The target is a bacterial AraC effector-binding domain-containing protein: MVQVALETVTPQVLAAVTDRVQIKDIPTAWEPALYQVKAFLAERTDLGGEGRQVFVYHHPTQRDQPMEIDFGIEVPKPFEPAGAVKCVSTPEGRVASATHIGSLKTLPQTHMAIHQWCAANGHGIGGFSWETYEWGDGPDPIKTEVRYLLR

The starting design is a 65-residue minibinder: MSKEEKIKKLEELEELLKELMKEVSPDEASRFKGYALAYLAEKFEEDPNLDIESVKEEIKDIIKQ

Predicted structure:
């Protein structure tokens, strides 16, 4: 059972490529975007090489509108944009969060748990959500931190 | 919409997702489907006129990717 928590977060700086995509196209849009960020960071050793992947979803107000997504990697400091790669930040404030352990196939259930928790506790969702990916190491499972900004 | 109505709508969607995700292969590309489904959950919860059958077709399109 995934546990949902209320927490207060501060911004995390990302090197990101931002794209506007239809929801159905998100499964294929991420790889080209993330590749550009990785290529940029390969030339910028001052920005590290140890950042986690962070995808920030800007929720559109109407269901048929394309979604703006920042496909990003954590960096330790701000930097000047280069080509398609921009310096952006994750939202700050109160969030509903959950840690998803294991297979990414079941990640939708973790998102649903957050929505169910928000409904049960009277929280509105504030138009942003983001995922932070921690790939496993040896016996350690994959972890995905899922956060929803609250209203 | 009442808290109880929102919870019932989300339970409907959860049951639909459990059924549809039986067909999805466990791979790394699957992580991006979870986010798209979260957006649909938000819109389904917020719109009293949006029915589960229209959301079902959109979910199937996302899963096929």
């Amino acid at each position: 059972m995934v546990q949902v928590a209320l927490e207060t977060v501060t911004p995390q700086v990302l090197a990101a490529v931002t794209d506007r995509v239809q929801i159905k196209d998100i499964p294929t849009a991420w790889e080209p975007a993330l590749y550009q960020v990785k290529a940029f960071l390969a030339e910028r050793t001052d920005l590290g090489g140890e950042g986690r992947q962070v995808f920030v979803y800007h929720h559109p107000t109407q269901r048929d509108q394309p979604m703006e997504i920042d496909f990003g990697i954590e960096v330790p400091k701000p930097f000047e944009p280069a080509g398609a790669v921009k310096c952006v930040s994750t939202p700050e404030g109160r969030v509903a969060s959950a840690t998803h352990i294991g297979s990414l196939k079941t990640l939708p259930q973790t998102h649903m748990a957050i929505h169910q928790w928000c409904a049960a506790n009277g929280h509105g969702i504030g138009g942003f959500s983001w995922e932070t990916y921690e790939w496993g190491d040896g016996p350690d499972p994959i972890k995905t931190e899922v956060r929803y900004l609250l209203r | 919409m009442s808290k109880e109505e929102k919870i019932k709508k989300l339970e409907e969607l959860e049951e639909l997702l459990k059924e549809l995700m039986k067909e999805v292969s466990p791979d790394e590309a699957s992580r991006f489907k979870g986010y798209a489904l979260a957006y649909l959950a938000e819109k389904f919860e917020e719109d009293p006129n949006l029915d589960i059958e229209s959301v079902k077709e959109e979910i199937k399109d996302i899963i096929k990717q």

The binder's first helix lies along target Met112, Gln116 and Ala120. The following loop meets an aromatic patch, target Trp30, Phe55, Tyr133 and Trp135, while the second helix reaches target Tyr57, Met67 and His111. All structures and outcomes here are computed, not measured. Each step makes substitutions in the working design, the best binder so far.

Do isoleucine in place of Ala29, phenylalanine in place of Tyr35 and tyrosine in place of Glu42 damage binding?

Result: They do; predicted binding suffers. Glu42's hydrogen bond to target His59 may be missed, but the variant has no reliable pose from which to read new contacts.

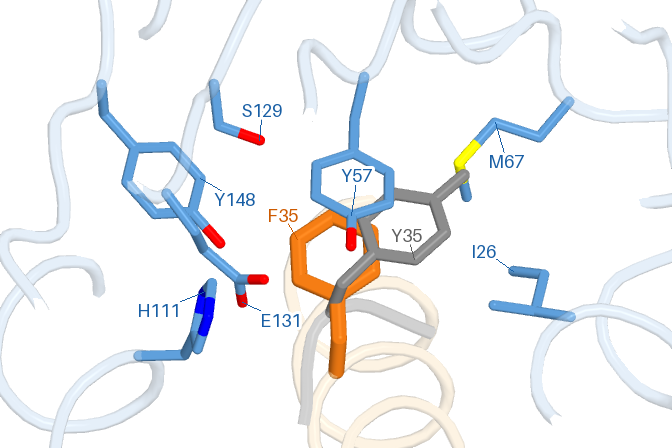
Phenylalanine (new, orange) in place of Tyr35 (old, gray), with target Ile26, Tyr57 and Met67 (blue). The close-ups each come from a single predicted structure, whose polar contacts are dashed; the text goes by what most predictions agree on, which may be fewer bonds.

What do isoleucine in place of Leu17 and glutamate in place of both Ala38 and Leu50 do to the complex?

Result: They are predicted to weaken it, and the pose is uncertain. Little Ala38 fits against target His111 and Tyr148, where a longer, charged side chain may lack room.

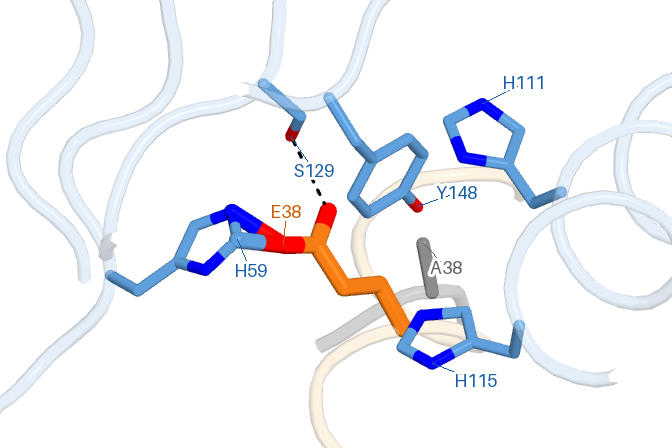
Glutamate in place of Ala38, with target His111, His115 and Tyr148.

With tyrosine in place of Leu17, aspartate in place of Val24 and serine in place of Ile62, would binding suffer?

Result: Yes, modelled binding would suffer. Leu17 normally touches target Met112, and Ile62 target Ile23. Disturbed hydrophobic packing is plausible, though no dependable pose confirms it.

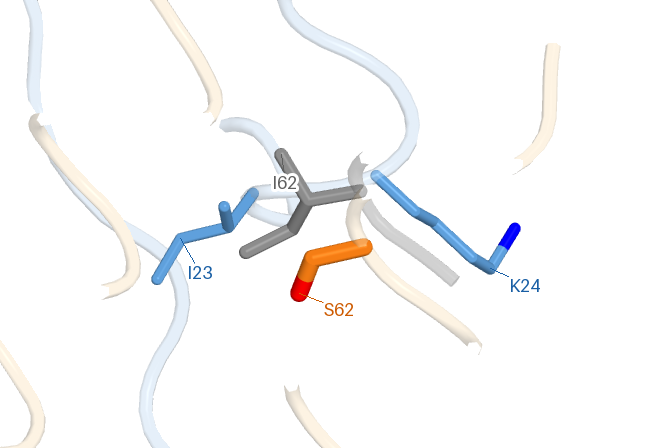
Serine in place of Ile62, with target Ile23 and Lys24.

Do isoleucine in place of Tyr39, arginine in place of Glu42 and glycine in place of Leu50 harm binding?

Result: They do; predicted binding falls, with placement unresolved. Tyr39 hydrogen-bonds to the backbone of target Gln62 and Arg63, which an isoleucine side chain cannot do.

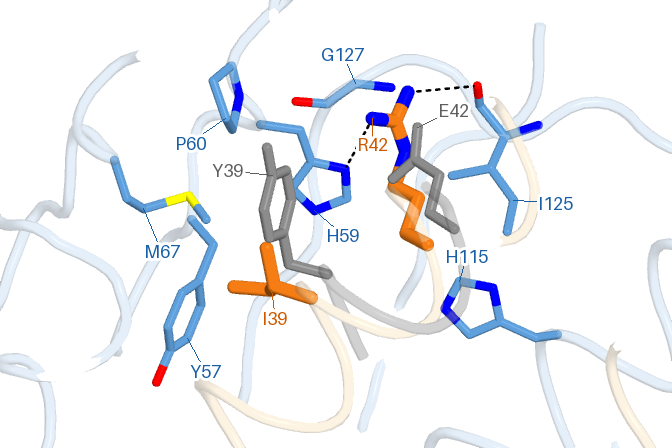
Isoleucine in place of Tyr39 and arginine in place of Glu42, with target His59, Pro60 and Met67.

How does the complex respond to arginine in place of Leu37, valine in place of Ala38 and isoleucine in place of Leu50?

Result: It is expected to weaken, and no clear pose emerges. Arginine may be a poor partner for target Pro108, and branched valine may crowd target His111.

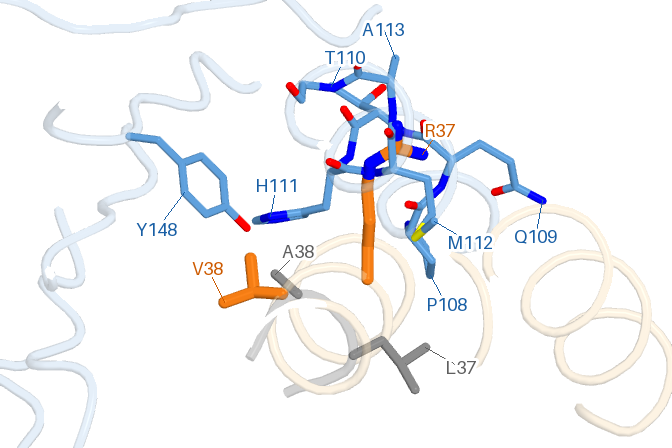
Arginine in place of Leu37 and valine in place of Ala38, overlaid on the earlier pose, with target Pro108 and His111.

Would binding suffer with leucine in place of Tyr35, phenylalanine in place of Leu37 and isoleucine in place of Leu50?

Result: Yes, it is predicted to. Tyr35 sits among target Ile26, Tyr57 and Met67, a pocket leucine may fill less well, although the new arrangement is uncertain.

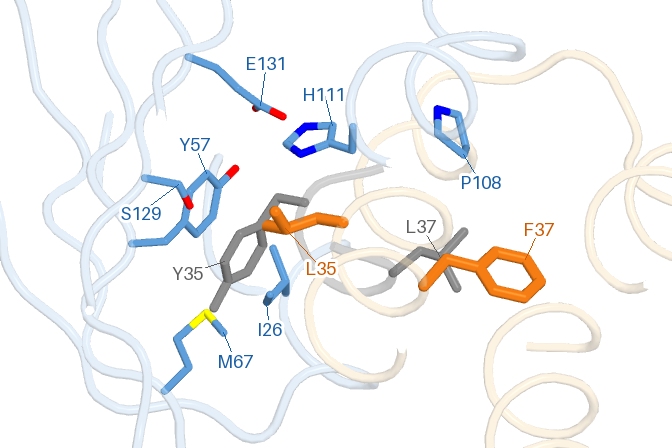
Leucine in place of Tyr35 and phenylalanine in place of Leu37, with target Tyr57, Met67 and Pro108.

Do glutamine in place of both Ile7 and Leu10 and proline in place of Glu28 impair binding?

Result: They do; computed binding declines, without a trustworthy pose. Polar glutamines probably fail to reproduce the packing of Ile7 against target Ala120 and Leu10 against target Met112.

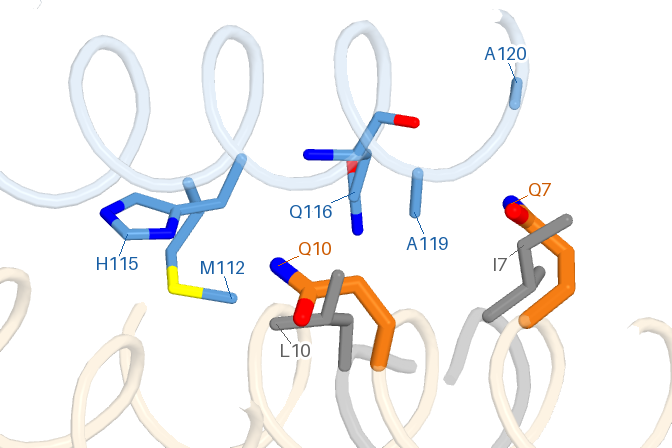
Glutamine in place of Ile7 and Leu10, overlaid on the earlier pose, with target Met112, Gln116 and Ala120.

What happens to the complex with isoleucine in place of Leu13, glutamate in place of Arg31 and phenylalanine in place of Tyr35?

Result: The modelled complex weakens, and its geometry is doubtful. Arg31 lies against target Leu104, Tyr133 and Trp135, largely nonpolar surroundings that may disfavor a carboxylate.

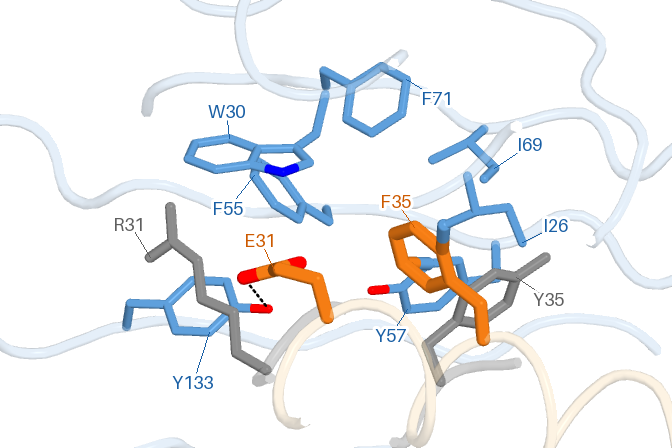
Glutamate in place of Arg31 and phenylalanine in place of Tyr35, with target Phe55, Tyr57 and Tyr133.

Given glutamate in place of Arg31 and glycine in place of both Phe32 and Ala41, would binding suffer?

Result: Yes, predicted binding would drop. The side chains touching target Trp30, Phe55 and His115 from positions 32 and 41 disappear, and glutamate again occupies position 31. With no settled pose, the cause stays open.

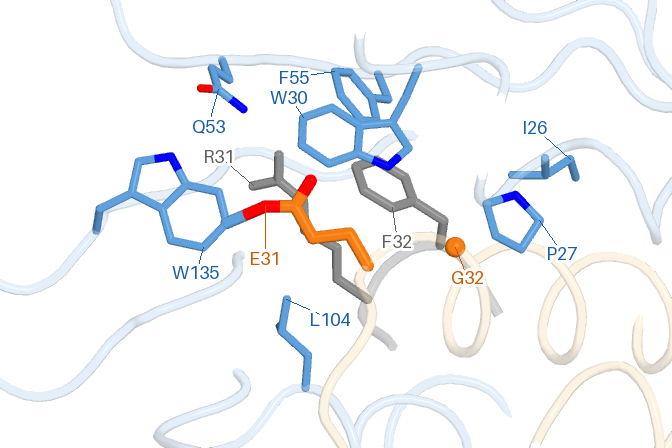
Glutamate in place of Arg31 and glycine in place of Phe32, with target Trp30, Phe55 and Trp135.

Do tyrosine in place of both Met21 and Ile62 and arginine in place of Phe32 damage binding?

Result: They do; modelled binding worsens. Arginine may bury a charge against target Trp30 and Phe55, but the binder cannot be placed reliably.

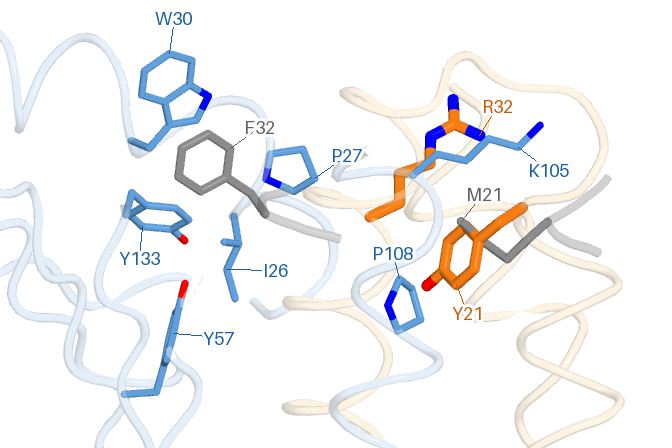
Arginine in place of Phe32 and tyrosine in place of Met21, overlaid on the earlier pose, with target Trp30, Lys105 and Pro108.

What do glutamine in place of Arg31, leucine in place of Glu45 and phenylalanine in place of Leu50 do to the complex's strength?

Result: Nothing notable is predicted, so the starting sequence remains the working design. Gln31 keeps target Leu104 and Tyr133 and trades Trp135 for Phe55, suggesting that position 31 needs no positive charge. Phe50 still meets target Arg63, and Leu45 finds no lasting partner.

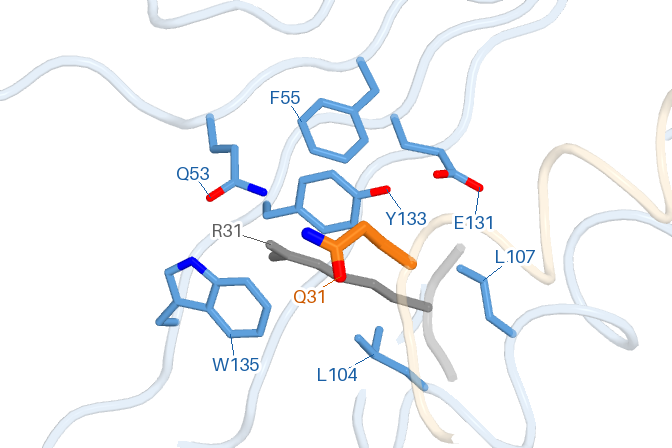
Glutamine in place of Arg31, with target Phe55, Leu104 and Tyr133.

Would leucine in place of Arg31, glutamate in place of Lys33 and serine in place of Tyr39 hurt binding?

Result: Yes, predicted binding would suffer, leaving the pose undetermined. Serine is probably too short to replace Tyr39 against target Ile23, Pro60, Arg63 and Met67, though the other substitutions may contribute.

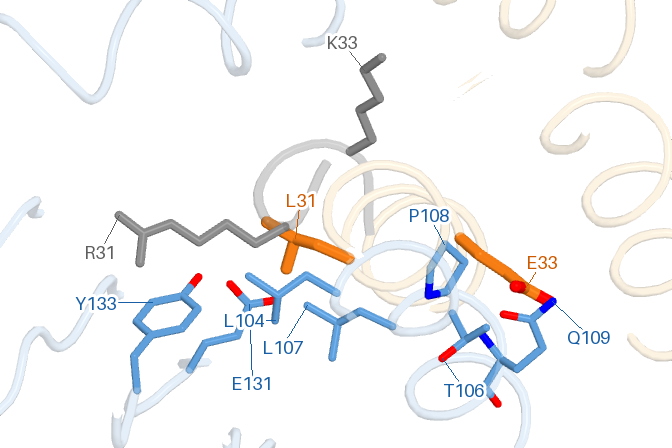
Leucine in place of Arg31 and glutamate in place of Lys33, overlaid on the earlier pose, with target Leu104 and Tyr133.

Do alanine in place of Leu10, proline in place of Glu28 and arginine in place of Lys33 harm binding?

Result: They do; computed binding weakens, with no convincing pose. Alanine may lose Leu10's reach to target Met112, His115 and Gln116, while proline may distort the binder's loop beside target Trp135.

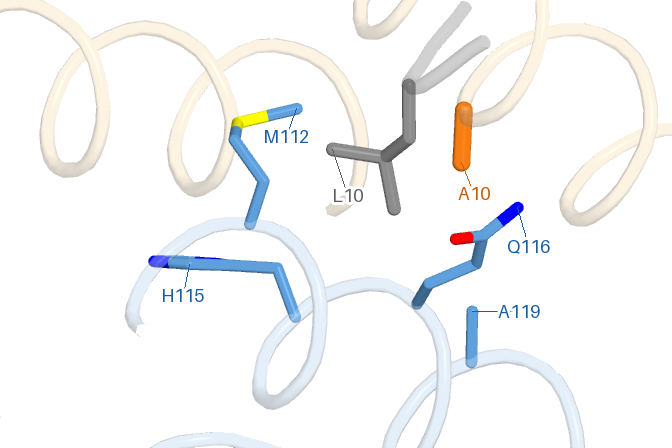
Alanine in place of Leu10, with target Met112, His115 and Gln116.

How do valine in place of both Leu10 and Ala38 and leucine in place of Pro26 affect the complex?

Result: They are expected to weaken it. The new contacts are unclear, but valine may be too short at position 10 and too bulky at position 38, beside target His111.

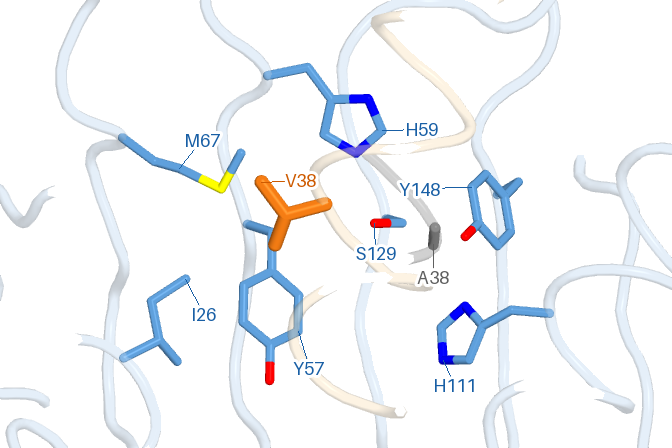
Valine in place of Ala38, overlaid on the earlier pose, with target His111 and Tyr148.

With glutamate in place of Pro26, glycine in place of Phe32 and phenylalanine in place of Tyr35, would binding suffer?

Result: No, predicted binding would improve greatly, and this becomes the working design. Glu26 keeps the contact with target Lys105 and adds a hydrogen bond to target Ser103. Gly32 gives up ring packing for a backbone hydrogen bond to target Tyr133, while binder Arg31 now covers target Trp30 and Phe55. Phe35 retains tyrosine's partners and adds target His59 and His111, perhaps fitting better without the hydroxyl.

Gly32 and Phe35 both appeared in losing combinations earlier, so context seems to matter, and no single substitution can take the credit.

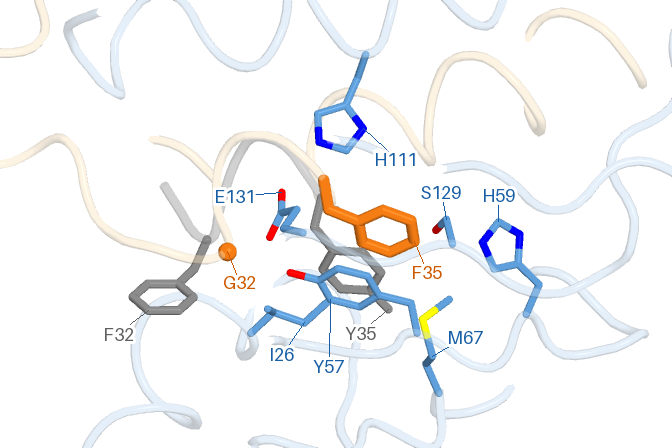
Phenylalanine in place of Tyr35 and glycine in place of Phe32, with target Tyr57, His59, Met67 and His111.

Do tyrosine in place of Leu10, serine in place of Met21 and isoleucine in place of Glu26 damage binding?

Result: They do; modelled binding suffers, and the working design stands. Tyr10 loses target His115, Ser21 only grazes target Lys105, and Ile26 forfeits the hydrogen bond to target Ser103, although binder Asp27 picks one up. Binder Lys3 also leaves target Ala120, suggesting that the first helix shifts.

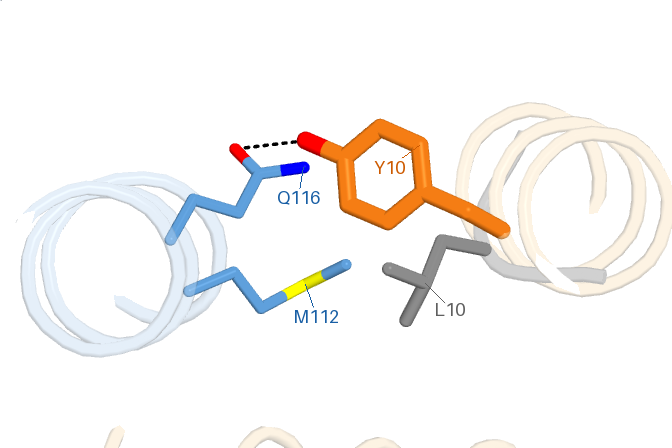
Tyrosine in place of Leu10, the old binder overlaid on the new pose, with target Met112 and Gln116.

What do lysine in place of Glu11, aspartate in place of Glu14 and leucine in place of Arg31 do to the complex?

Result: They are predicted to strengthen it, and all three join the working design. Leu31 loses arginine's hydrogen bond to target Gln53 but keeps the aromatic patch and adds target Leu104, a plausible fit for a hydrophobic side chain. Asp14 moves its hydrogen bond from target Gln116 to Gln109 and touches Met112, so it may share the credit. Lys11, like glutamate before it, merely brushes target Gln116.

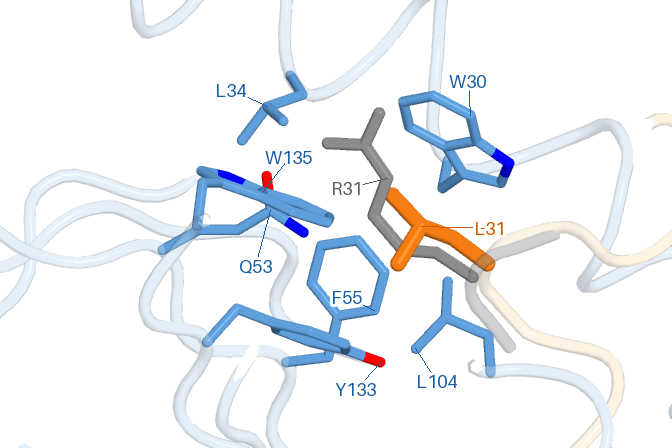
Leucine in place of Arg31, with target Trp30, Phe55, Leu104, Tyr133 and Trp135.

Would binding suffer with histidine in place of Leu10, tyrosine in place of Leu31 and leucine in place of Phe35?

Result: Yes, predicted binding would suffer badly, so none is kept. His10 loses target Met112 and His115, and Leu35 loses target Ile26, His59 and His111. Tyr31 preserves its packing but exchanges a backbone hydrogen bond to target Trp30 for a bond to target Gln53. Lost packing at positions 10 and 35 seems the likelier cause.

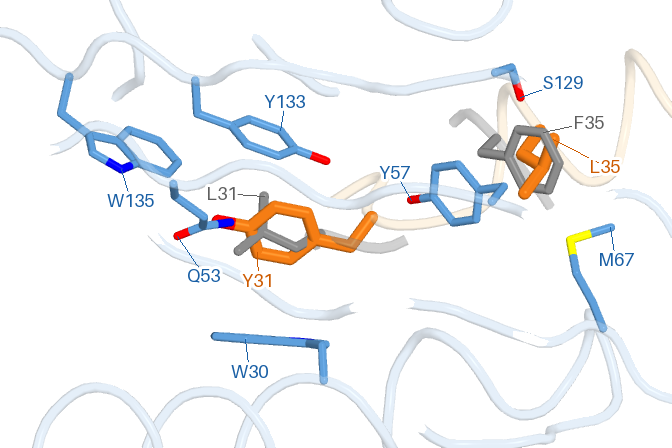
Tyrosine in place of Leu31 and leucine in place of Phe35, with target Trp30, Gln53, Tyr57 and Met67.

The best design overall carries Lys11, Asp14, Glu26, Leu31, Gly32 and Phe35, with a confidently modelled interface and far better predicted binding than the start: MSKEEKIKKLKELDELLKELMKEVSEDEASLGKGFALAYLAEKFEEDPNLDIESVKEEIKDIIKQ

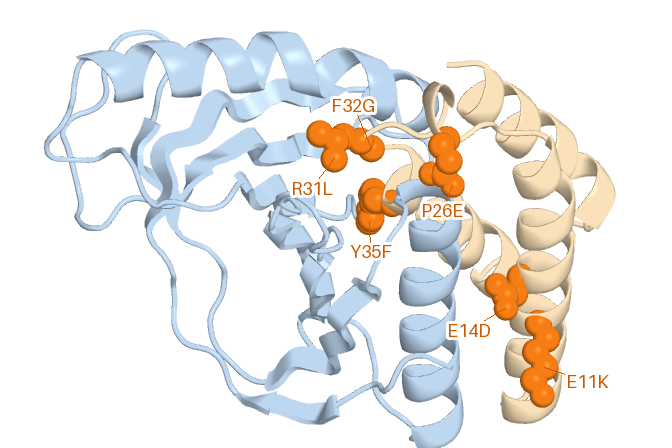
The whole final complex, target pale blue and binder pale orange, with side chains that differ from the start as orange spheres.

So what does this target want from a binder? Since substitutions always come in groups, each preference is an inference. The predictions favor leucine at binder position 31 against the aromatic patch, glycine beside it at 32, and phenylalanine at 35 in the pocket around target Tyr57 and Met67. They favor keeping Leu10 against target Met112, a small Ala38 beside target His111, and Tyr39 spanning target Ile23 and Arg63. Around this core, they favor hydrogen-bonding side chains: Asp14 for target Gln109, Glu26 for target Ser103 and Glu42 for target His59. They disfavor combinations that replace Leu10, enlarge Ala38, remove the ring at 35 or 39, or put glutamate at 31.